The target was a DUF721 domain-containing protein from Rhodospirillales, possibly a single domain of it: MMIARWQVQARFGHKQAAIDLMRRWWREIAPQIGWRPEQVRILTGAVGERESAIDVEVEVADLAALGAAWARLAAAEGQDAWAAELEPHIVSGTPRWTVHRVL

The starting binder was a nanobody (VHH), numbered here sequentially along its chain: DVQLVESGGGSVQAGGSLRLSCAASGKPLSKYFVGWFRQAPGKEREGVAAGYIGLSVLYYADSVKGRFTVSLDNAENTVYLQMNSLKPEDTALYYCAAGDQPEDLSNAFKGFDYWGQGTQVTVSS

Backbone model:
Amino acid sequence: MMIARWQVQARFGHKQAAIDLMRRWWREIAPQIGWRPEQVRILTGAVGERESAIDVEVEVADLAALGAAWARLAAAEGQDAWAAELEPHIVSGTPRWTVHRVL
Amino acid sequence: DVQLVESGGGSVQAGGSLRLSCAASGKPLSKYFVGWFRQAPGKEREGVAAGYIGLSVLYYADSVKGRFTVSLDNAENTVYLQMNSLKPEDTALYYCAAGDQPEDLSNAFKGFDYWGQGTQVTVSS
Repeated sequence: MMIARWQVQARFGHKQAAIDLMRRWWREIAPQIGWRPEQVRILTGAVGERESAIDVEVEVADLAALGAAWARLAAAEGQDAWAAELEPHIVSGTPRWTVHRVL
Repeated sequence: DVQLVESGGGSVQAGGSLRLSCAASGKPLSKYFVGWFRQAPGKEREGVAAGYIGLSVLYYADSVKGRFTVSLDNAENTVYLQMNSLKPEDTALYYCAAGDQPEDLSNAFKGFDYWGQGTQVTVSS
């Protein structure tokens, strides 16, 4: 079991717009790659992490499943347009993935 | 299919910066696993950076981590390699490549189908 986490830093004053776009991603893009609501969490900083940080955390079975999901996401309808809509609300260069194995 | 053309190579002194461009014609680079490679004279070609750049799925060689970054401009269908804090050992012919996702994600630098002609980077001390 793996936890894959995608994080961005929202620009000052733009956090709600970024959250709204991530909720829309969950409705419109996630189904195309087979991710269900129970697999996904949207998180923000409370203690030890910046409140400007927004994380999308997803459970996947293994690295092969994650790789397949990434390939489907690259091909998904609307993903490029969604990313372009998000870009003005986040700090450039902050989107990143981290992947952890569940022990 | 996609055709790739690199540009932006040149000569700089150690500590300098360069930005390489990889312009694509054909399908959007956002749909490919895209990589940068380099080959110094008498050495094997090595991977520098690769991934689904538009998704921020990024792999960097240890030798360039923290100094090099990749980015994608979807409107221009162009991938960039920003190279900072350049060293003489970064001297090489740099290639852009694209392909489907590698079968084994533990080796992100295999399985590329489409290649550019390369652009020369020379870093003098």

The site was a largely hydrophobic helical surface around the target's Trp70, Ala71, Leu73 and Ala74, together with Pro95 in a loop and Trp97 in a strand. The nanobody's CDR2 covered it with Tyr52, Leu55, Ser56 and Val57. From CDR1, Ser30 and Lys31 reached the target's Asp80, while in CDR3, Gln101 met the target's Gly67 and Leu105 lay against its Trp70.

Each round added mutations to the best nanobody so far, called the template, and was compared with it. All structures and outcomes here are model predictions, untested by experiment.

## Round 1

With S30D and V57A, computed binding went down sharply. Ser30 in CDR1 had hydrogen-bonded to the target's Asp80, and Val57 in CDR2 had rested against the target's Trp70 and Trp97. The variant could not be placed reliably, but like charges facing each other and a smaller hydrophobic contact were both plausible costs.

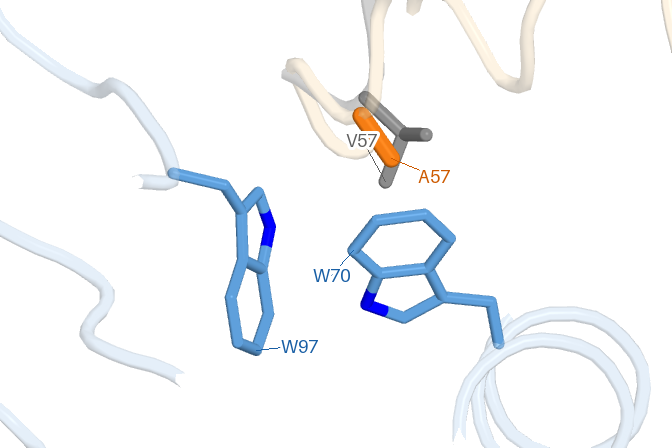
V57A beside the target's Trp70 and Trp97, with the old side chain in gray, the new one in orange and target residues in blue. Here and below, any dashes link polar atoms that lie close in one sampled model; the text follows the consensus of the predictions, so the two can differ.

## Round 2

The CDR2 pair L55M and V57L was far inferior by the score. Leu55 had fitted against the target's Leu73, Ala74 and Gln79, and its backbone had hydrogen-bonded to Trp97, one of Val57's target partners. No dependable pose emerged. Both replacements were hydrophobic, which suggested that shape mattered as well.

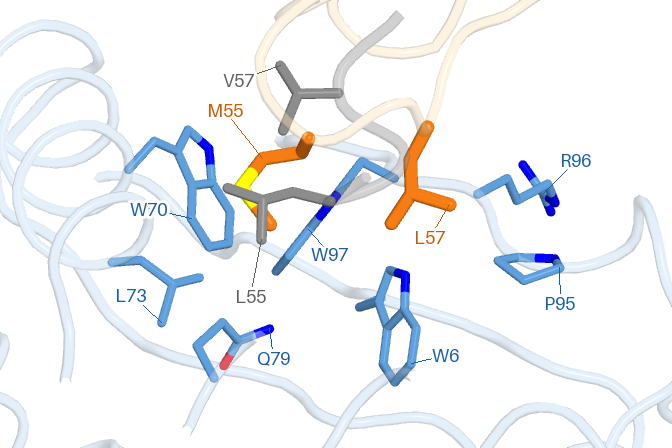
L55M and V57L near the target's Trp70, Leu73, Gln79, Pro95 and Trp97.

## Round 3

K31Q and L55Y together sent computed binding far down. Lys31 in CDR1 had formed a salt bridge with the target's Asp80 and a hydrogen bond to the backbone of its Ala74. Neutral glutamine cannot form a salt bridge, and tyrosine may have been too bulky for Leu55's place, though the modelled complex was too uncertain to check.

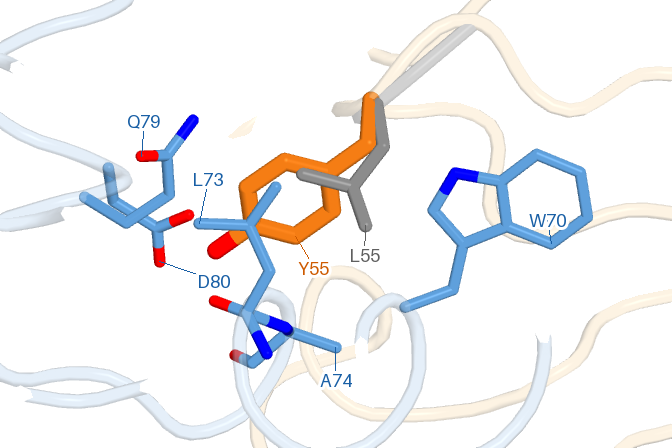
L55Y laid onto the template's pose, near the target's Trp70, Leu73, Ala74 and Gln79.

## Round 4

L55I and Q101E made a design that was superior by the score. Ile55 kept all of leucine's contacts and added the target's Trp70, perhaps because branching nearer the backbone put a methyl group within reach of the ring. In CDR3, Glu101 gave up glutamine's contact and hydrogen bond with the target's Gly67 and lay against Ala71 instead. The binder's Leu105 also gained the target's Leu66 and Gly67. Neither mutation was tried alone, and both were carried into the new template.

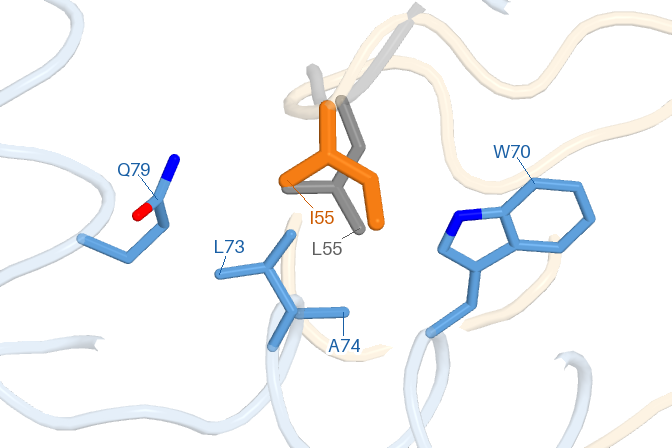
L55I among the target's Trp70, Leu73, Ala74 and Gln79.

## Round 5

After K31I, Y59W, E101Y and L105I, computed binding went down a long way. In the template, Lys31 had hydrogen-bonded to the target backbone at Ala74 and Ala76, which an isoleucine side chain cannot do. Tyr59 in CDR2 had only grazed the target's Trp70, Glu101 had met its Ala71, and Leu105 had spanned its Leu63, Leu66, Gly67 and Trp70. Without a trustworthy pose, the loss could not be traced to one mutation.

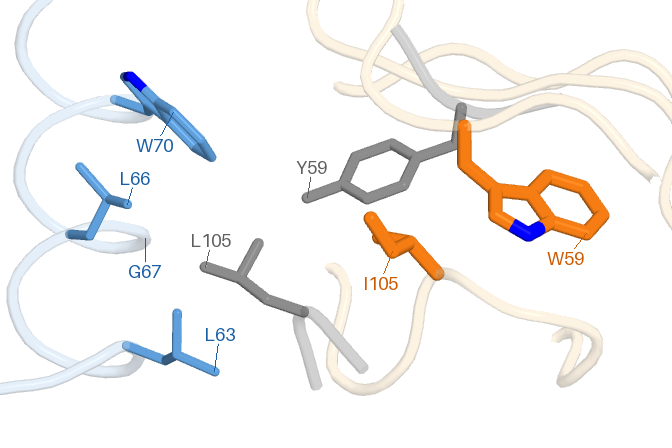
L105I and Y59W laid onto the template's pose, with the target's Leu63, Leu66, Gly67 and Trp70.

## Round 6

Y52W, I55V, V57L and L105N left the nanobody far inferior by the score. Tyr52 had covered the target's Trp70, Ala71 and Ala74, and the other three residues had also touched that tryptophan. The variant's placement was unresolved. Reshaping so much of the packing around one ring, with a polar asparagine facing target leucines, probably spoiled the fit.

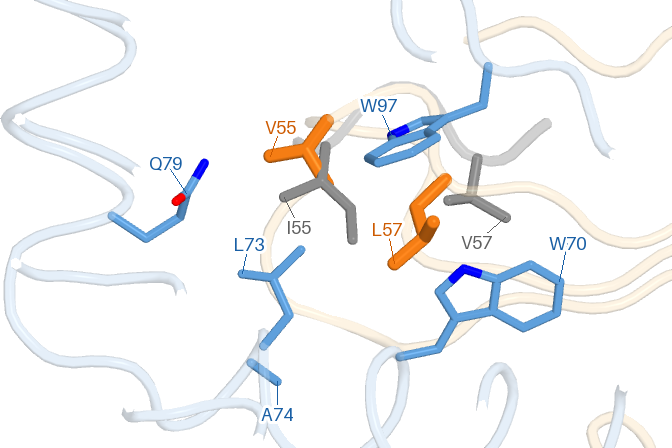
I55V and V57L with the target's Trp70, Leu73, Ala74, Gln79 and Trp97.

## Round 7

The combination of S30Y, S56E, E101L and L105F brought computed binding steeply down. In the template, Ser30 had bonded to the target's Asp80, Ser56 had sat against its Pro95, and the two CDR3 residues had lined the helix carrying its Trp70. No clear binding mode was found. Larger side chains at positions 30, 56 and 105 may have crowded the interface.

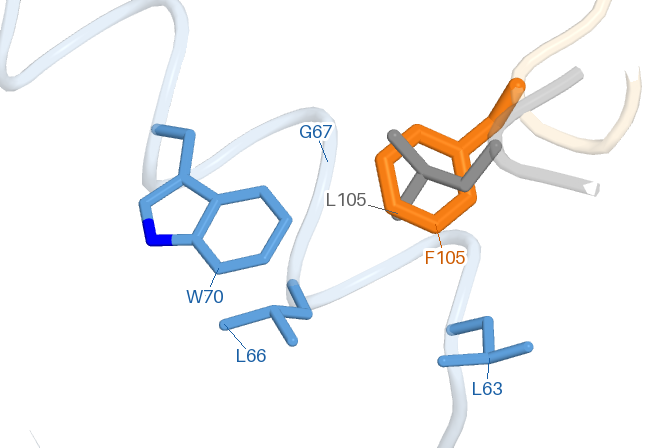
L105F facing the target's Leu63, Leu66, Gly67 and Trp70.

## Round 8

A variant carrying K31G, Y52R, S56Q and Y59N was much inferior by the score. Glycine removed the side chain that had bonded to the target backbone, and arginine put a charge where Tyr52 had covered a nonpolar patch. These seemed likelier costs than changing the light contacts of Ser56 and Tyr59, but no reliable structure was available to tell.

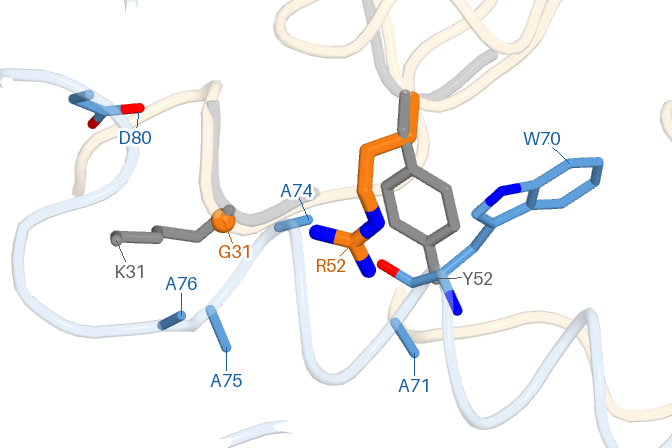
Y52R and K31G laid onto the template's pose, near the target's Trp70, Ala71, Ala74, Ala76 and Asp80.

## Round 9

When S30R was paired with S56G, computed binding went down heavily. Arg30 touched the target's Asp80 but lost serine's hydrogen bond and, despite its opposite charge, formed no salt bridge. Gly56 lost the target's Pro95 and only brushed Trp97. The binder's Lys31 also lost its bond to the target's Ala74 backbone, so weaker polar anchoring by CDR1 probably contributed.

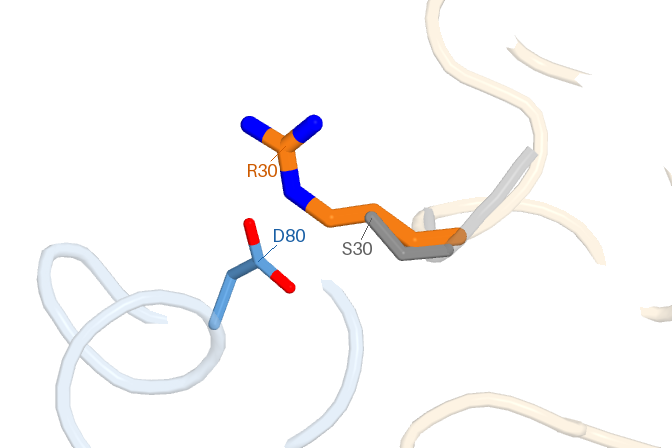
S30R next to the target's Asp80.

## Round 10

Y32L with I55V was inferior by the score. Position 32 in CDR1 had no lasting target contact with either side chain. Val55 kept the target's Leu73 and Gln79 and the backbone bond to Trp97, but lost Trp70 and Ala74. Valine is one carbon shorter than isoleucine, and that reduced reach was the likelier explanation.

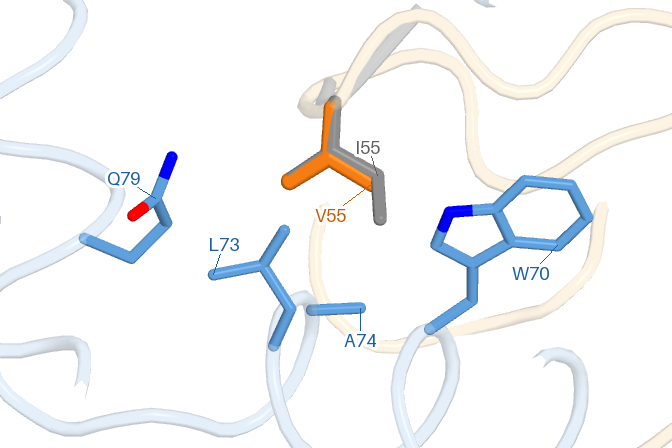
I55V beside the target's Trp70, Leu73, Ala74 and Gln79.

## Round 11

S30Y and V57F drove computed binding far down. Aromatic rings replaced the small serine that had bonded to the target's Asp80 and the compact valine against its Trp70 and Trp97. Either could have been too large, although the prediction settled on no firm pose.

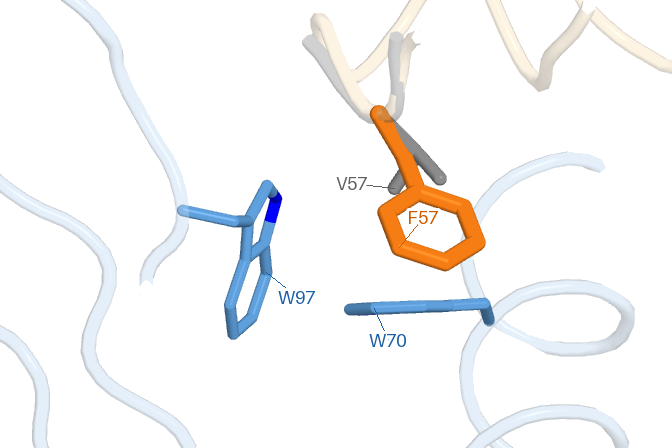
V57F laid onto the template's pose, by the target's Trp70 and Trp97.

## Round 12

The design with S56G and L105I came out inferior by the score. Ile105 touched the same target residues as leucine had: Leu63, Leu66, Gly67 and Trp70. Gly56 again lost the target's Pro95, making only glancing contact with Arg96 and Trp97. That pointed toward the missing serine side chain, or a more flexible CDR2, as the cost.

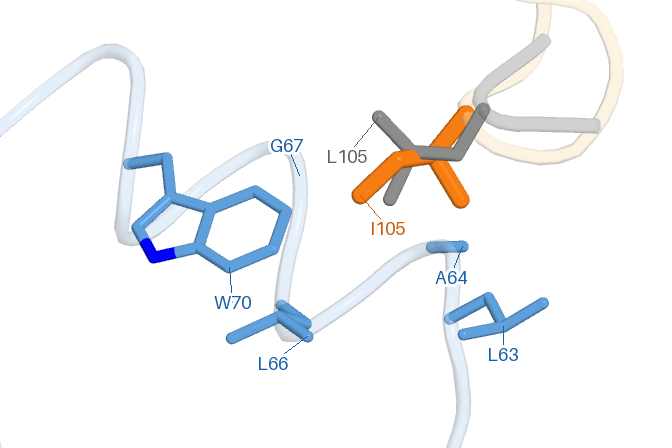
L105I against the target's Leu63, Ala64, Leu66, Gly67 and Trp70.

## Round 13

Y52F and V57I took computed binding down by a wide margin. Phe52 still covered the target's Trp70, Ala71 and Ala74, and Ile57 still met its Trp70 and Trp97. The contacts did not explain the result, which came from removing just a hydroxyl and adding a methyl group.

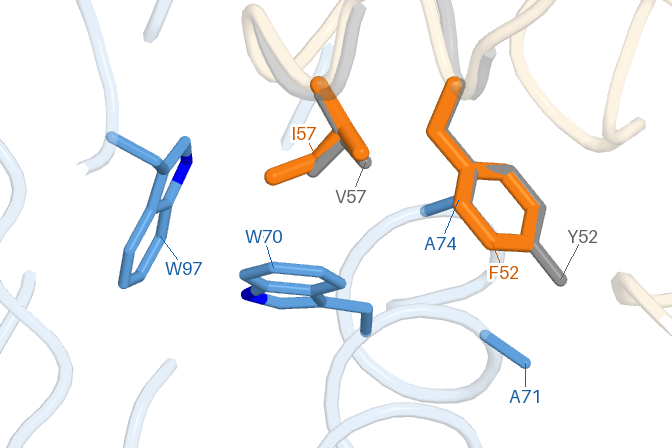
Y52F and V57I with the target's Trp70, Ala71, Ala74 and Trp97.

## Round 14

With I55F and E101P, the variant was far inferior by the score. Ile55 had nestled among the target's Trp70, Leu73, Ala74 and Gln79, where a ring may not have fitted. Proline, replacing the glutamate beside the target's Ala71, could also have distorted CDR3. Both ideas remained guesses because the pose was uncertain.

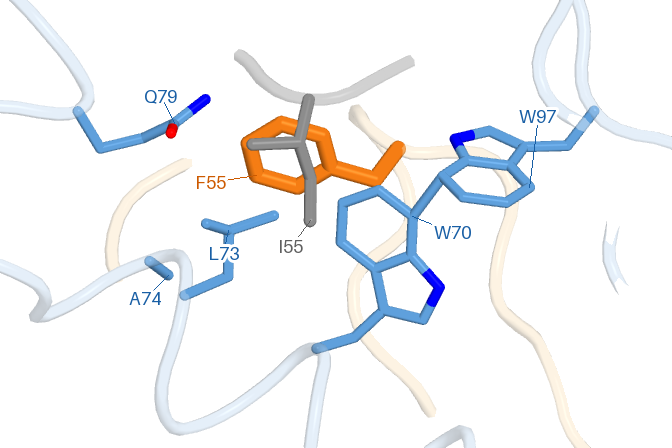
I55F near the target's Trp70, Leu73, Ala74, Gln79 and Trp97.

## Round 15

Y32L, P102L, L105I and S106L were introduced together, and computed binding went up. In CDR3, Pro102 and Ser106 had made no lasting target contact, whereas Leu102 reached the target's Trp70 and Leu106 its Leu63. Ile105 kept the target's Leu63, Leu66 and Trp70 but lost Gly67, and Leu32 stayed off the interface. The binder's Lys31 moved its hydrogen bond from the target's Ala74 backbone to Ala75, and Glu101 drew back from Ala71.

Y32L and L105I had each appeared in inferior designs, so the added hydrophobic coverage from Leu102 and Leu106 was the likeliest source of the gain, though neither was isolated. All four mutations entered the template.

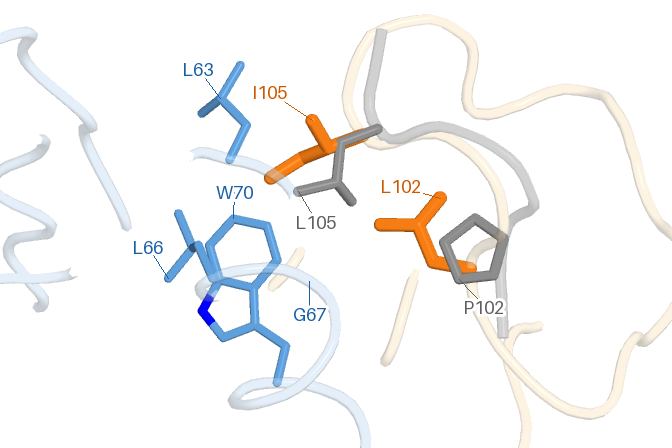
L105I and P102L along the target's Leu63, Leu66, Gly67 and Trp70.

## Round 16

S56K, V57G, E101D and I105L gave a design much inferior by the score. Glycine removed Val57's packing against both target tryptophans, and lysine put a long, charged side chain where Ser56 had met the target's Pro95. These looked costlier than shortening Glu101, which by then only skimmed the target's Ala71, or restoring leucine at 105. No credible pose was obtained to confirm this.

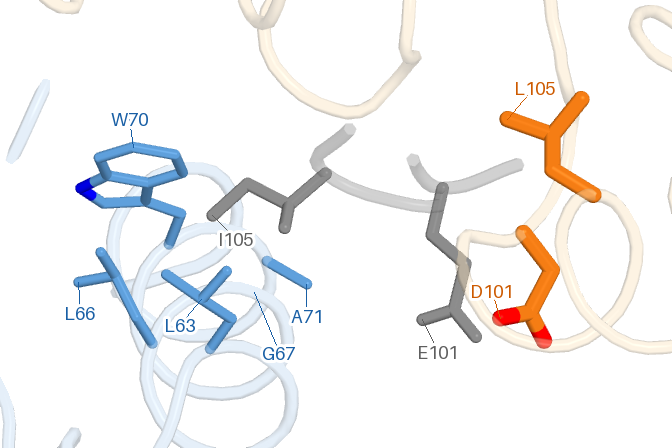
I105L and E101D laid onto the template's pose, with the target's Leu63, Leu66, Gly67, Trp70 and Ala71.

## Round 17

Following V57A and L106F, computed binding went down sharply. Ala57 kept the target's Trp70 but lost Trp97, and the binder's Ile55 lost the target's Ala74. Phe106 touched the target's Leu63, as leucine had. Lys31 shifted its hydrogen bond back to the target's Ala74, leaned on Ala75 and formed a salt bridge with Asp80, but this apparently did not offset the looser CDR2 packing.

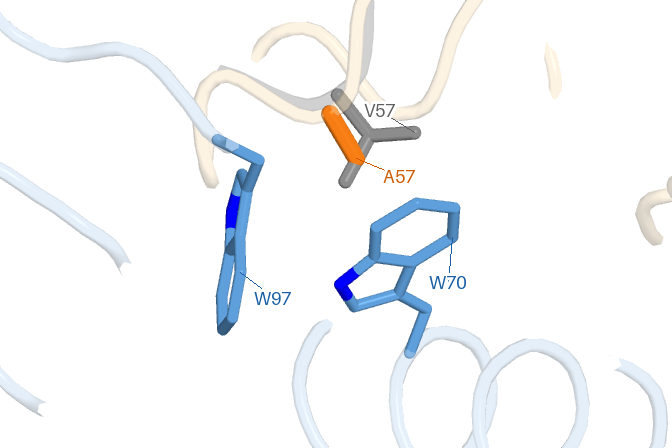
V57A by the target's Trp70 and Trp97.

## Round 18

I55T plus E101D was far inferior by the score. Threonine is branched like isoleucine but shorter and polar, probably a poor match for the target's Trp70, Leu73 and Ala74. Aspartate shortened a side chain that had hardly reached the target. The complex could not be modelled with confidence, so their shares of the loss were unknown.

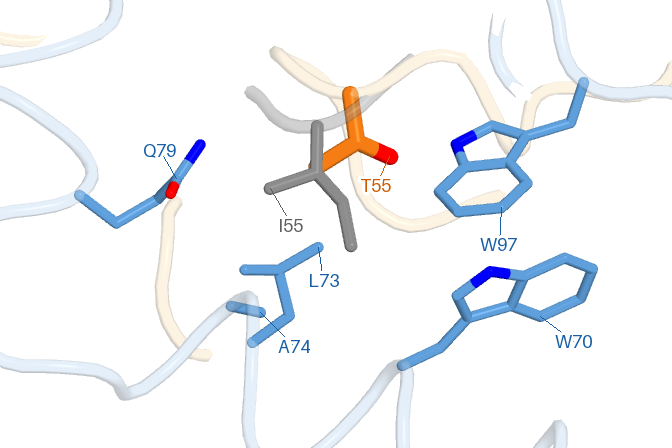
I55T laid onto the template's pose, among the target's Trp70, Leu73, Ala74, Gln79 and Trp97.

## The best design

The round 15 template was the best overall, far superior to the start by the score and with a confidently predicted interface. It carried Y32L, L55I, Q101E, P102L, L105I and S106L: DVQLVESGGGSVQAGGSLRLSCAASGKPLSKLFVGWFRQAPGKEREGVAAGYIGISVLYYADSVKGRFTVSLDNAENTVYLQMNSLKPEDTALYYCAAGDELEDILNAFKGFDYWGQGTQVTVSS

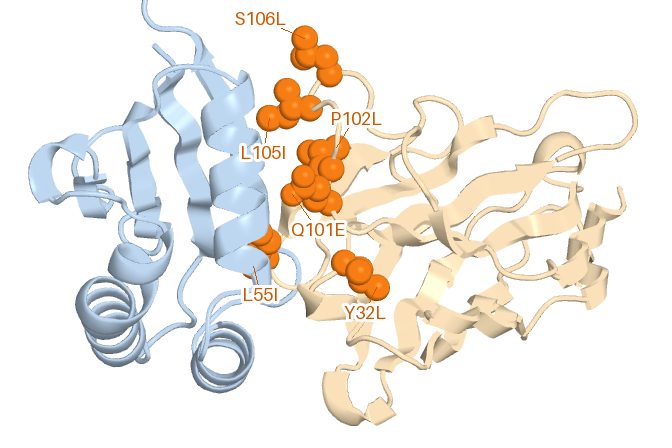
The whole final complex, with the target in pale blue, the binder in pale orange and side chains that differ from the start as orange spheres.

## What the predictions favored

The predictions favored close hydrophobic packing around the target's Trp70, supplied by the binder's Tyr52, Ile55, Val57, Leu102 and Ile105. In CDR2, the preferred set was tyrosine at 52, isoleucine at 55 with its backbone bond to the target's Trp97, serine at 56 against the target's Pro95, and valine at 57 touching both tryptophans. Every design that changed Tyr52, Ser56 or Val57 was inferior, although always with other mutations present.

In CDR3, the models favored aliphatic side chains at 102, 105 and 106, extending coverage from the target's Trp70 to its Leu66 and Leu63. Glutamate was retained at 101 but made little contact. At the polar edge, they favored keeping Ser30 for the target's Asp80 and Lys31 for the target backbone near Ala75.

The predictions argued against aromatic rings at 55 or 57, shorter or polar replacements for those two residues, glycine at 56, and bulky or charged residues at 30. Even conservative swaps in CDR2 could be costly, while CDR3 appeared to have room for more hydrophobic contact.